# Fitting a minibinder to a Cupriavidus helix-turn-helix protein

A small helical protein poses an awkward chemical problem: its surface mixes nonpolar side chains with charged ones, and a binder must cover the former without cutting the latter off from water or a partner. The target here was a helix-turn-helix domain-containing protein from Cupriavidus, and the binder was an 80-residue minibinder. All structures and outcomes below were computed, and none was measured in an experiment.

Target sequence: MKLAEYLDSTKTSQAAFAKLLGVSQGLVYQWIAGKRPISAEQCPVIERITGGAVTCEELNDRVDWAFVRASRVGAPRDAPAKKSGKPKSAAQLDHPEAA

Starting binder: SEEIRAILDMRRDLREIGRRPLETLPYALEYRRRLRALLEAFRSGAAGEEDEEEYERNSRDVEAALAYVQLRIEELRAAQ

Predicted structure:
Amino acid sequence: MKLAEYLDSTKTSQAAFAKLLGVSQGLVYQWIAGKRPISAEQCPVIERITGGAVTCEELNDRVDWAFVRASRVGAPRDAPAKKSGKPKSAAQLDHPEAA
Amino acid sequence: SEEIRAILDMRRDLREIGRRPLETLPYALEYRRRLRALLEAFRSGAAGEEDEEEYERNSRDVEAALAYVQLRIEELRAAQ
Repeated sequence: MKLAEYLDSTKTSQAAFAKLLGVSQGLVYQWIAGKRPISAEQCPVIERITGGAVTCEELNDRVDWAFVRASRVGAPRDAPAKKSGKPKSAAQLDHPEAA
Repeated sequence: SEEIRAILDMRRDLREIGRRPLETLPYALEYRRRLRALLEAFRSGAAGEEDEEEYERNSRDVEAALAYVQLRIEELRAAQ
């Protein structure tokens, strides 16, 4: 469900939700108003706090979440796959830069 | 060239930490800290760099890595 729907259904104020996340109420307002995108780093925190009711995919549609989630599951220590940005450069995690 | 060397040093340090799986919260948090530093370096370089496309691509790669690390951090916190 959308973040705004979640807050309404759980009767959680934006201020209370901001406190749970350790962010300002103004930032939460901007997210819900659509005035600021929710960062890729913040989305997993929100997904966990909502118990999966609000997913990363619903919070941010600019990130390839299928790629991000697959990088972790059963994979060796290779860098993230190339779908979000080929790991020939800075984002390689314990992988040769040329590969 | 000093900016380039700093970026290469940060990438090298990330490879050393990332050599191990992110199995504990302290390691995952340190990896996140270093990724945040690398992202800042790319964003600062992009402001004064002619090859803006390369810096933008590198920034997106680091942002994807931060998303991955944050997912791992939440898994570790949920496990205790």

The starting binder could not be placed on the target with confidence. A script chose the substitutions, and each candidate was compared with the parent sequence, meaning the best design up to that point.

## 1. Ala67 to Leu

After Ala67 to Leu, in the binder's third helix, predicted affinity was reduced. Neither version had a reliable placement, so no contacts could explain the difference. Alanine stayed.

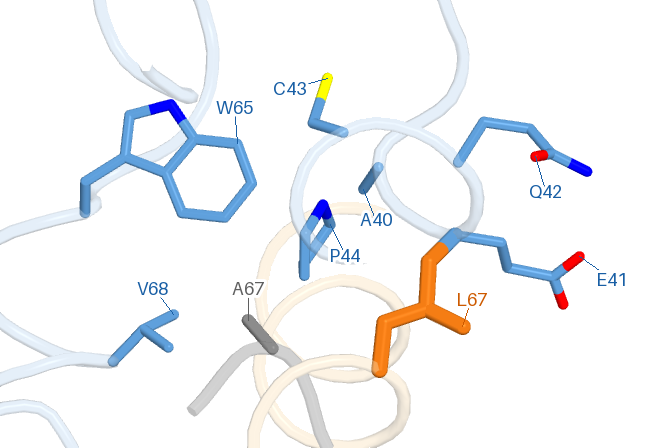
Ala67 to Leu near target Ala40, Trp65 and Val68, with the old side chain gray, the new one orange and target residues blue. The close-ups each come from a single predicted structure, whose polar contacts are dashed; the discussion ignores those that don't recur across predictions.

## 2. Tyr68 to Ile

In the Tyr68 to Ile variant, modelled binding was stronger than in the parent sequence. A credible complex appeared, with this third-helix isoleucine resting against target Val68 and Ser71. A compact hydrocarbon probably fitted that surface more easily than a long phenolic ring. The candidate became the parent sequence.

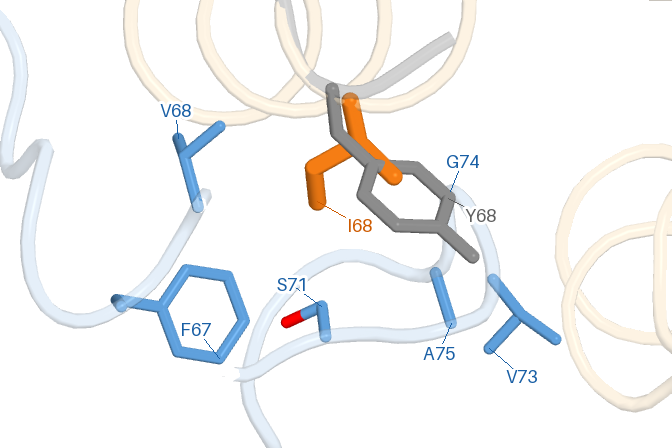
Tyr68 to Ile near target Phe67, Val68 and Ser71.

## 3. Arg32 to Ala

Arg32 to Ala, in the second helix, seemed not to matter for predicted binding. The arginine had only grazed target Glu41, and although alanine lost that contact and the binder shifted, little appeared to depend on it. The parent sequence was kept.

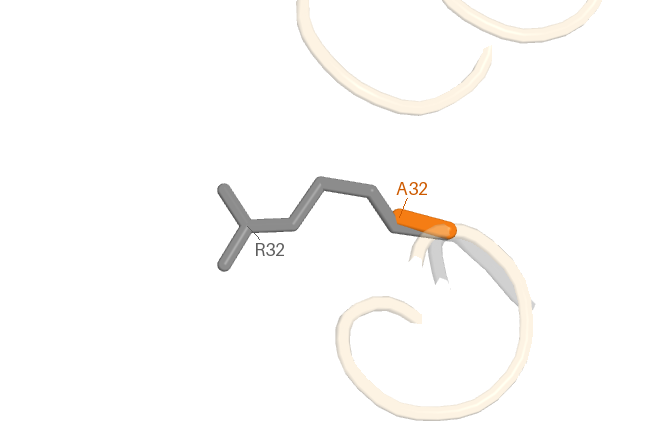
Arg32 to Ala, with no target residue close enough to draw.

## 4. Arg15 to Pro

Under Arg15 to Pro, computed affinity held steady. Proline usually disrupts a helix, and the binder did move, but this first-helix position made no lasting target contact with either residue. The substitution was not adopted.

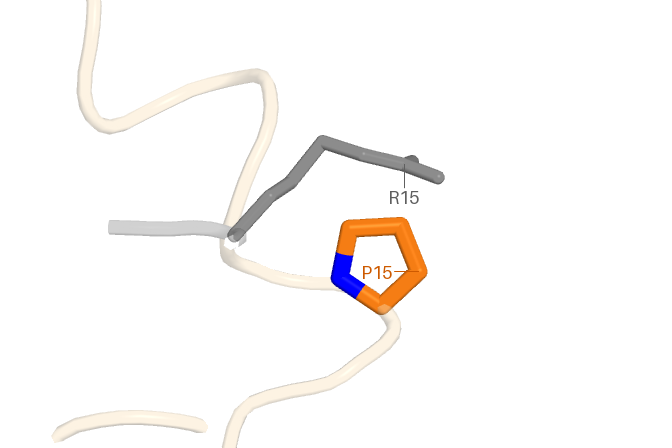
Arg15 to Pro, with no target residue in drawing range.

## 5. Tyr31 to Phe and Leu71 to Val

Tyr31 to Phe with Leu71 to Val was unfavorable for predicted binding, and the complex became uncertain. Binder Tyr31, in the second helix, had been clear of the target, whereas Leu71, in the third, had lain against target Pro44 and Val68. Valine's shorter reach was the likelier cause, though it was not tested alone. Both were dropped.

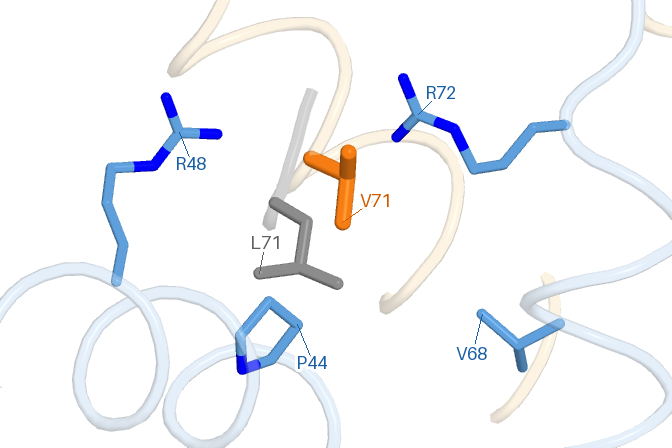
Leu71 to Val near target Pro44, Val68 and Arg72.

## 6. Arg20 to Gln, Asp61 to Thr and Ala64 to Val

After Arg20 to Gln, Asp61 to Thr and Ala64 to Val, predicted affinity was reduced, and no dependable placement remained. Neither the binder's loop residue Arg20 nor its third-helix Asp61 had held a target contact, while Ala64 had brushed target Val68. Crowding by valine was one possible explanation. None was kept.

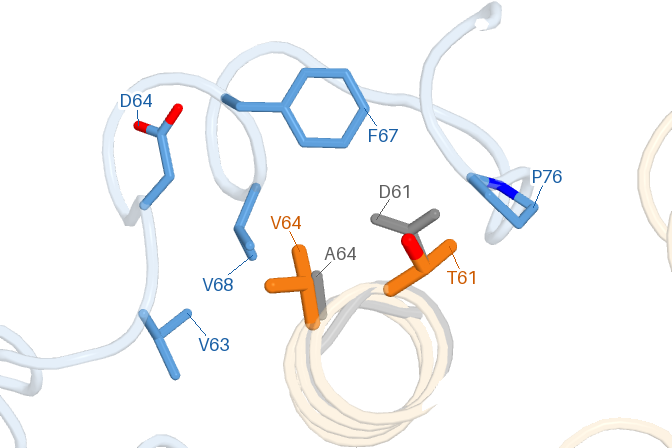
Asp61 to Thr and Ala64 to Val near target Val63, Phe67 and Val68.

## 7. Ala64 to Val and Gln70 to Tyr

With Ala64 to Val and Gln70 to Tyr, modelled binding was weaker than in the parent sequence, again without a trustworthy complex. Binder Gln70, in the third helix, had fitted against target Glu41, Pro44 and Val45, where a rigid ring may have been too bulky. Valine at 64 had now featured in two setbacks, but never alone. The pair was discarded.

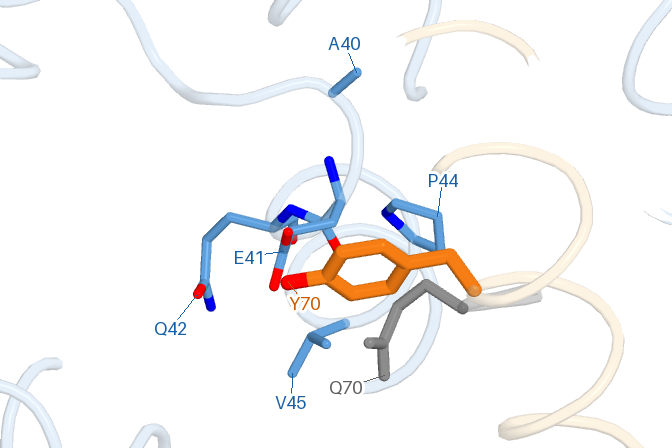
Gln70 to Tyr near target Glu41, Pro44 and Val45.

## 8. Ala67 to Met

Ala67 to Met seemed to hurt predicted binding severely. The alanine had nestled against target Ala40, Trp65 and Val68, and with methionine the binder could no longer be placed reliably. Together with the leucine result, this suggested room for little more than a methyl group, even on a nonpolar surface. Alanine stayed.

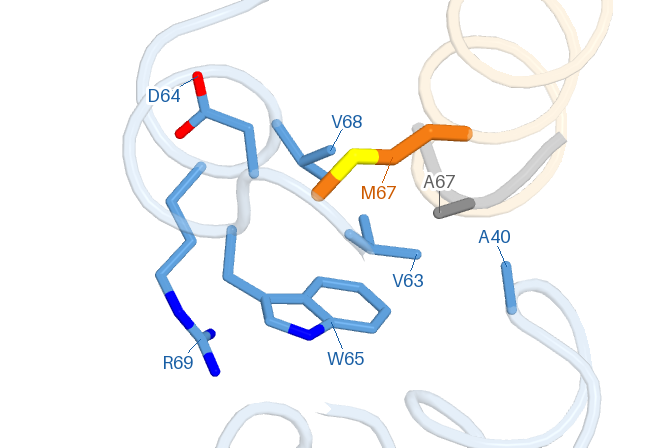
Ala67 to Met near target Ala40, Trp65 and Val68.

## 9. Glu74 to Leu

Under Glu74 to Leu, computed affinity went up. The third-helix glutamate had lain against target Pro44, Val45 and Arg48, forming a salt bridge with the arginine. Leucine gave up the bridge but kept contact with Pro44 and Arg48, and the binder shifted so that its Gln70 hydrogen-bonded to the backbone of target Glu41. Covering the proline ring and the arginine's hydrocarbon stem was plausibly worth more than the charge pair. This became the parent sequence.

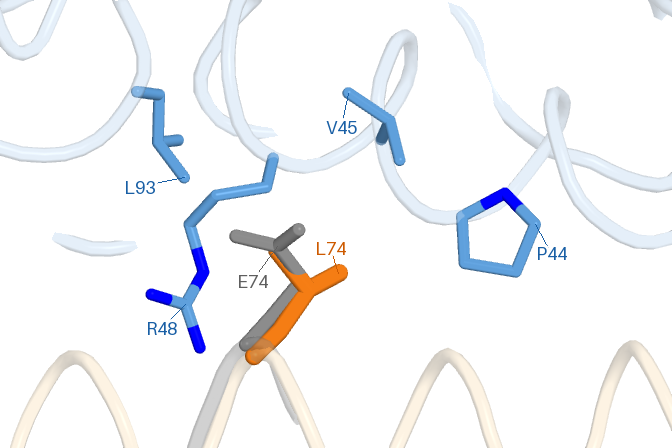
Glu74 to Leu near target Pro44, Val45 and Arg48.

## 10. Leu74 to Thr

Leu74 to Thr was strongly unfavorable for predicted binding, leaving no convincing complex. Threonine is shorter than leucine or glutamate and branches next to the backbone, so it probably failed to reach across target Pro44 and Arg48 and suited the helix less well. Leucine was retained.

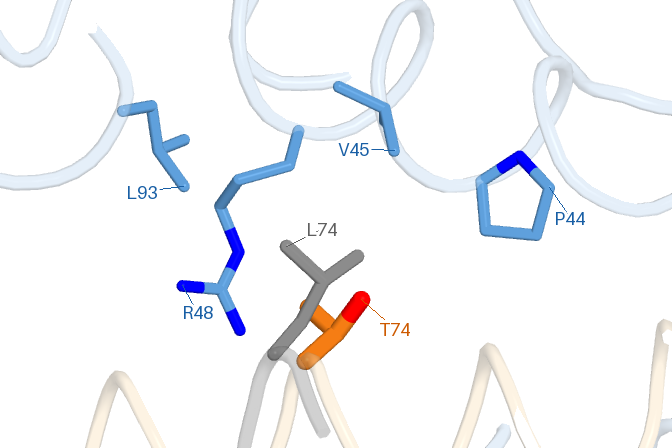
Leu74 to Thr near target Pro44, Val45 and Arg48.

## 11. Ile68 to Leu, Arg77 to Ala and Ala78 to Ile

After Ile68 to Leu, Arg77 to Ala and Ala78 to Ile, all in the third helix, predicted affinity was reduced. Leucine still met target Val68 and Ser71, and the new isoleucine leaned on target Arg48, but binder position 77 lost its salt bridge to target Glu97. That loss, the altered shape at 68 or the accompanying shift could have been responsible. The set was not kept.

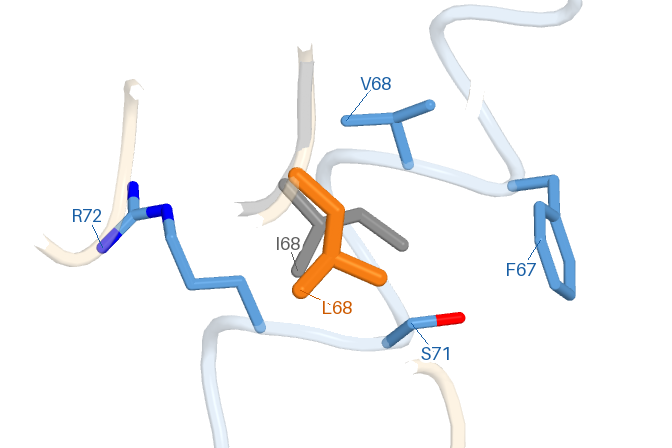
Ile68 to Leu near target Val68 and Ser71.

## 12. Arg60 to Val and Arg72 to Tyr

With Arg60 to Val and Arg72 to Tyr in the third helix, modelled binding was weaker than in the parent sequence. Valine settled against target Arg62, which also gained a salt bridge from binder Glu56. However, tyrosine lost a glancing contact with the target's own Arg72, and binder Gln70 stopped packing against target Glu41. These mixed changes gave no clear explanation, and both arginines stayed.

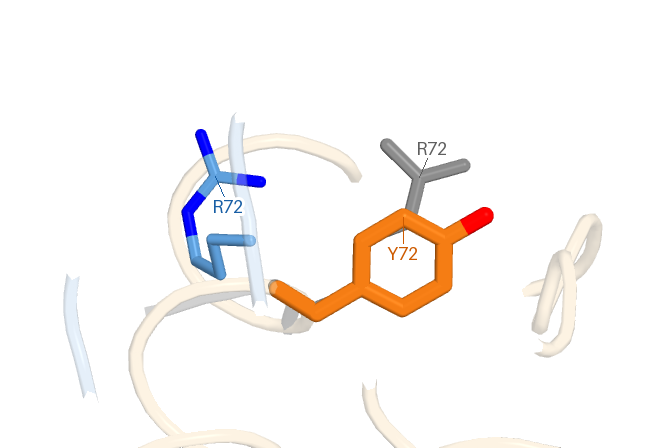
Binder Arg72 to Tyr near target Arg72.

## 13. Leu71 to Phe and Glu75 to Asp

Leu71 to Phe with Glu75 to Asp seemed to help predicted binding. Leucine had been touching target Pro44 and Arg72, whereas phenylalanine spanned target Pro44, Cys56 and Val68. One helical turn along, aspartate formed salt bridges with both target Arg48 and Arg72, where glutamate had reached only Arg72.

As the binder shifted, its Glu63 paired with target Arg62, while its Ala67 and Gln70 lost packing against target Ala40 and Glu41, respectively. Fuller nonpolar coverage and better charge pairing could each have contributed. Both substitutions entered the parent sequence.

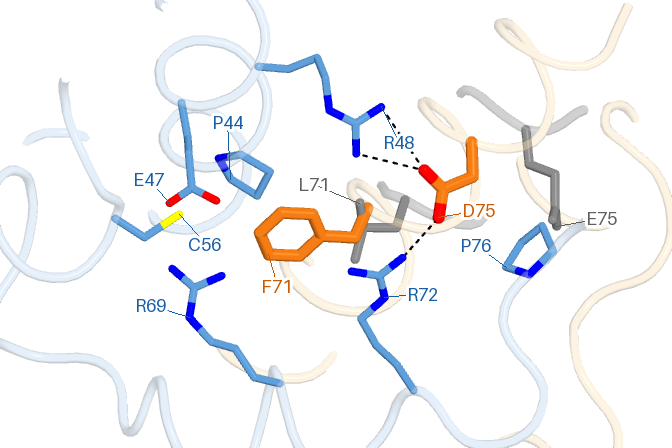
Leu71 to Phe and Glu75 to Asp near target Pro44, Arg48, Cys56 and Arg72.

## 14. Glu56 to Leu, Leu66 to Asn and Leu74 to Ile

Under Glu56 to Leu, Leu66 to Asn and Leu74 to Ile, all in the third helix, computed affinity went down sharply. Position 56 lost a faint contact with target Arg62, asparagine pressed against target Glu41, and isoleucine touched the same residues as leucine had. The shifted binder gained some packing but lost two salt bridges, from its Arg36 to target Glu41 and from its Glu63 to target Arg62. Those losses may have mattered, though no single substitution could be blamed. All were dropped.

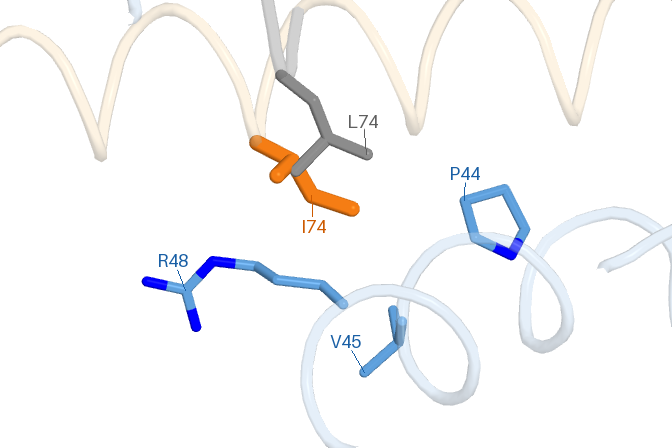
Leu74 to Ile near target Pro44, Val45 and Arg48.

## 15. Glu2 to Pro, Gly18 to Ser and Leu29 to Arg

Glu2 to Pro, Gly18 to Ser and Leu29 to Arg were together favorable for predicted binding. They lay in the first helix, a loop and the second helix, respectively. None of the new residues held a target contact, and Gly18's slight touch on target Ser71 disappeared. The binder moved, but its contacts did not explain the gain. All three were carried forward.

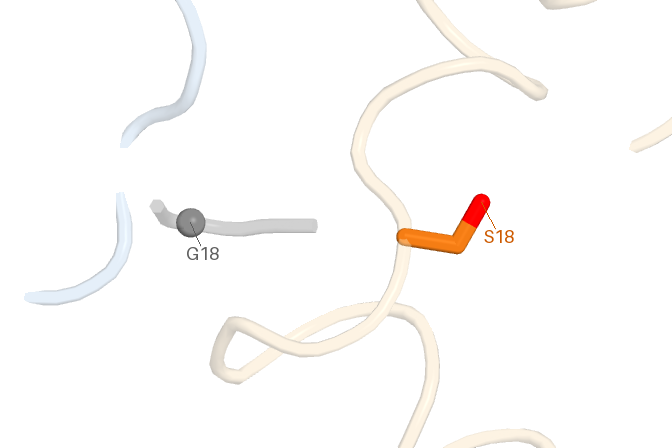
Gly18 to Ser, with no target residue near enough to show.

## 16. Glu30 to Ala and Asp51 to Ser

After Glu30 to Ala and Asp51 to Ser, predicted affinity was essentially unchanged, despite a shift in placement. These second-helix and loop positions had no persistent target contact before or after, so their charges seemed dispensable. The parent sequence stood.

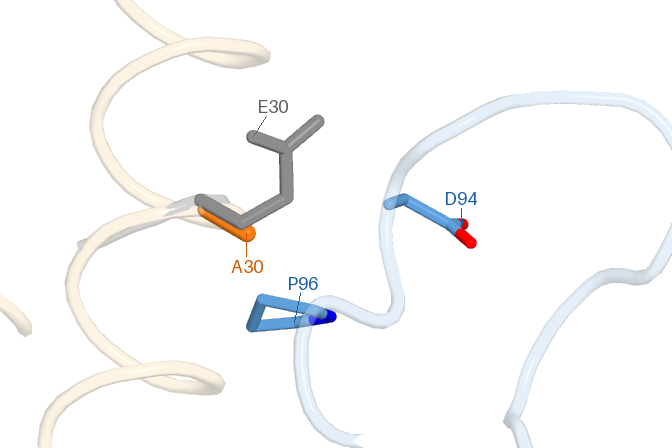
Glu30 to Ala near target Asp94 and Pro96.

## 17. Arg36 to Leu, Phe71 to His and Ala78 to Leu

With Arg36 to Leu, Phe71 to His and Ala78 to Leu, modelled binding was weaker than in the parent sequence. Position 36, in the second helix, lost its salt bridge to target Glu41, and binder Gln70 lost its hydrogen bond to that residue's backbone. The smaller, more polar histidine touched target Pro44 and Arg72 but abandoned Cys56 and Val68, while position 78 stayed clear of the target. A new bridge from binder Arg29 to target Glu97 apparently could not compensate. None was adopted.

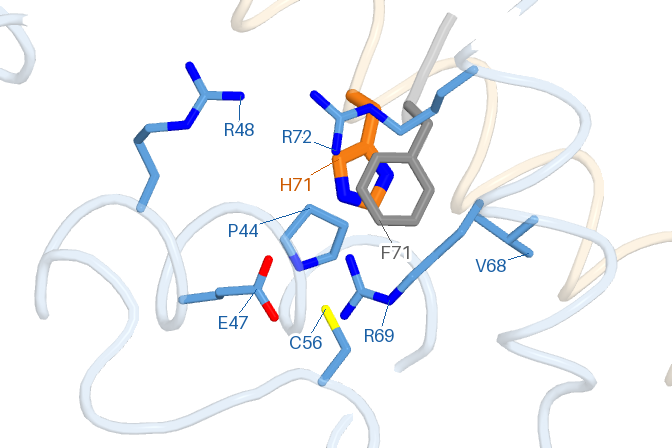
Phe71 to His near target Pro44, Cys56, Val68 and Arg72.

## 18. Ser59 to Lys, Arg60 to Tyr and Ala78 to Ile

Ser59 to Lys, Arg60 to Tyr and Ala78 to Ile together seemed to hurt predicted binding. Lysine replaced a hydrogen bond to target Arg62 with a nearby like charge, a plausible penalty. Tyrosine removed a similar repulsion, lay against target Arg62 and Val63, and moved position 60's hydrogen bond from the backbone of Arg62 to that of target Asp64. Isoleucine merely skimmed target Arg48. The effects could not be separated, and the set was discarded.

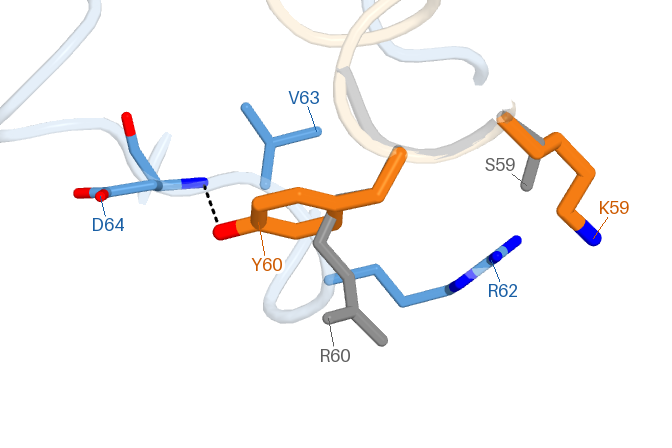
Ser59 to Lys and Arg60 to Tyr near target Arg62, Val63 and Asp64.

## 19. Ala37 to Gly

Under Ala37 to Gly, computed affinity held steady. Glycine tends to loosen a helix, and the binder shifted, but this second-helix position engaged the target in neither form. Alanine stayed.

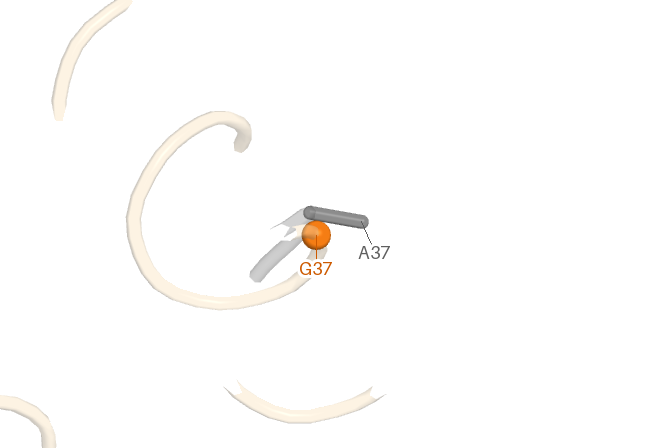
Ala37 to Gly, with no target residue close enough to draw.

## The best design and what the target wanted

Candidate 15 was the best overall, with a confidently modelled interface and far better predicted binding than the start. It carried Tyr68 to Ile, Glu74 to Leu, Leu71 to Phe, Glu75 to Asp, Glu2 to Pro, Gly18 to Ser and Leu29 to Arg.

Final binder: SPEIRAILDMRRDLREISRRPLETLPYAREYRRRLRALLEAFRSGAAGEEDEEEYERNSRDVEAALAIVQFRILDLRAAQ

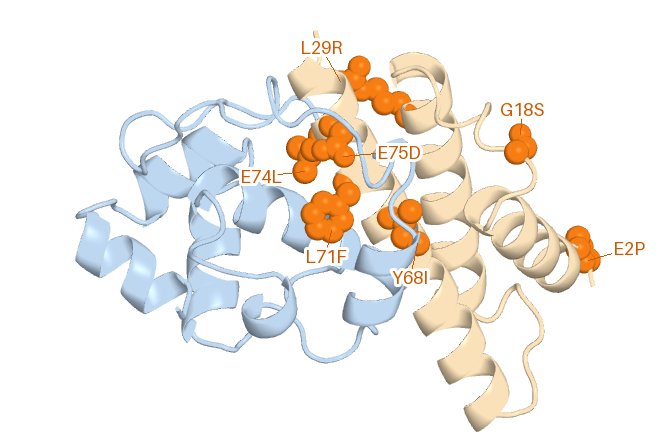
The final complex, with the target pale blue, the binder pale orange and side chains that differ from the start as orange spheres.

The predictions favored an interface carried by the binder's third helix, with nonpolar side chains of well-matched size at its center. Binder Ala64 met target Phe67, and Ala67 fitted against target Trp65 and Val68. Ile68 covered target Val68 and Ser71, Phe71 spanned target Pro44, Cys56 and Val68, and Leu74 lay across target Pro44, Val45 and Arg48.

Around that center, the predictions favored complementary polar partners. Binder Asp75 paired with target Arg48 and Arg72, while Glu56, Glu63 and a hydrogen bond from Ser59 served target Arg62. Target Glu41 took a salt bridge from binder Arg36 and a backbone hydrogen bond from binder Gln70.

The clearest things to avoid were larger side chains at binder position 67, tyrosine at 68 and threonine at 74. On the less certain evidence of combined substitutions, the predictions also disfavored valine at 64, tyrosine at 70, valine or histidine at 71, lysine at 59, and losing the salt bridges to target Glu41 and Arg62.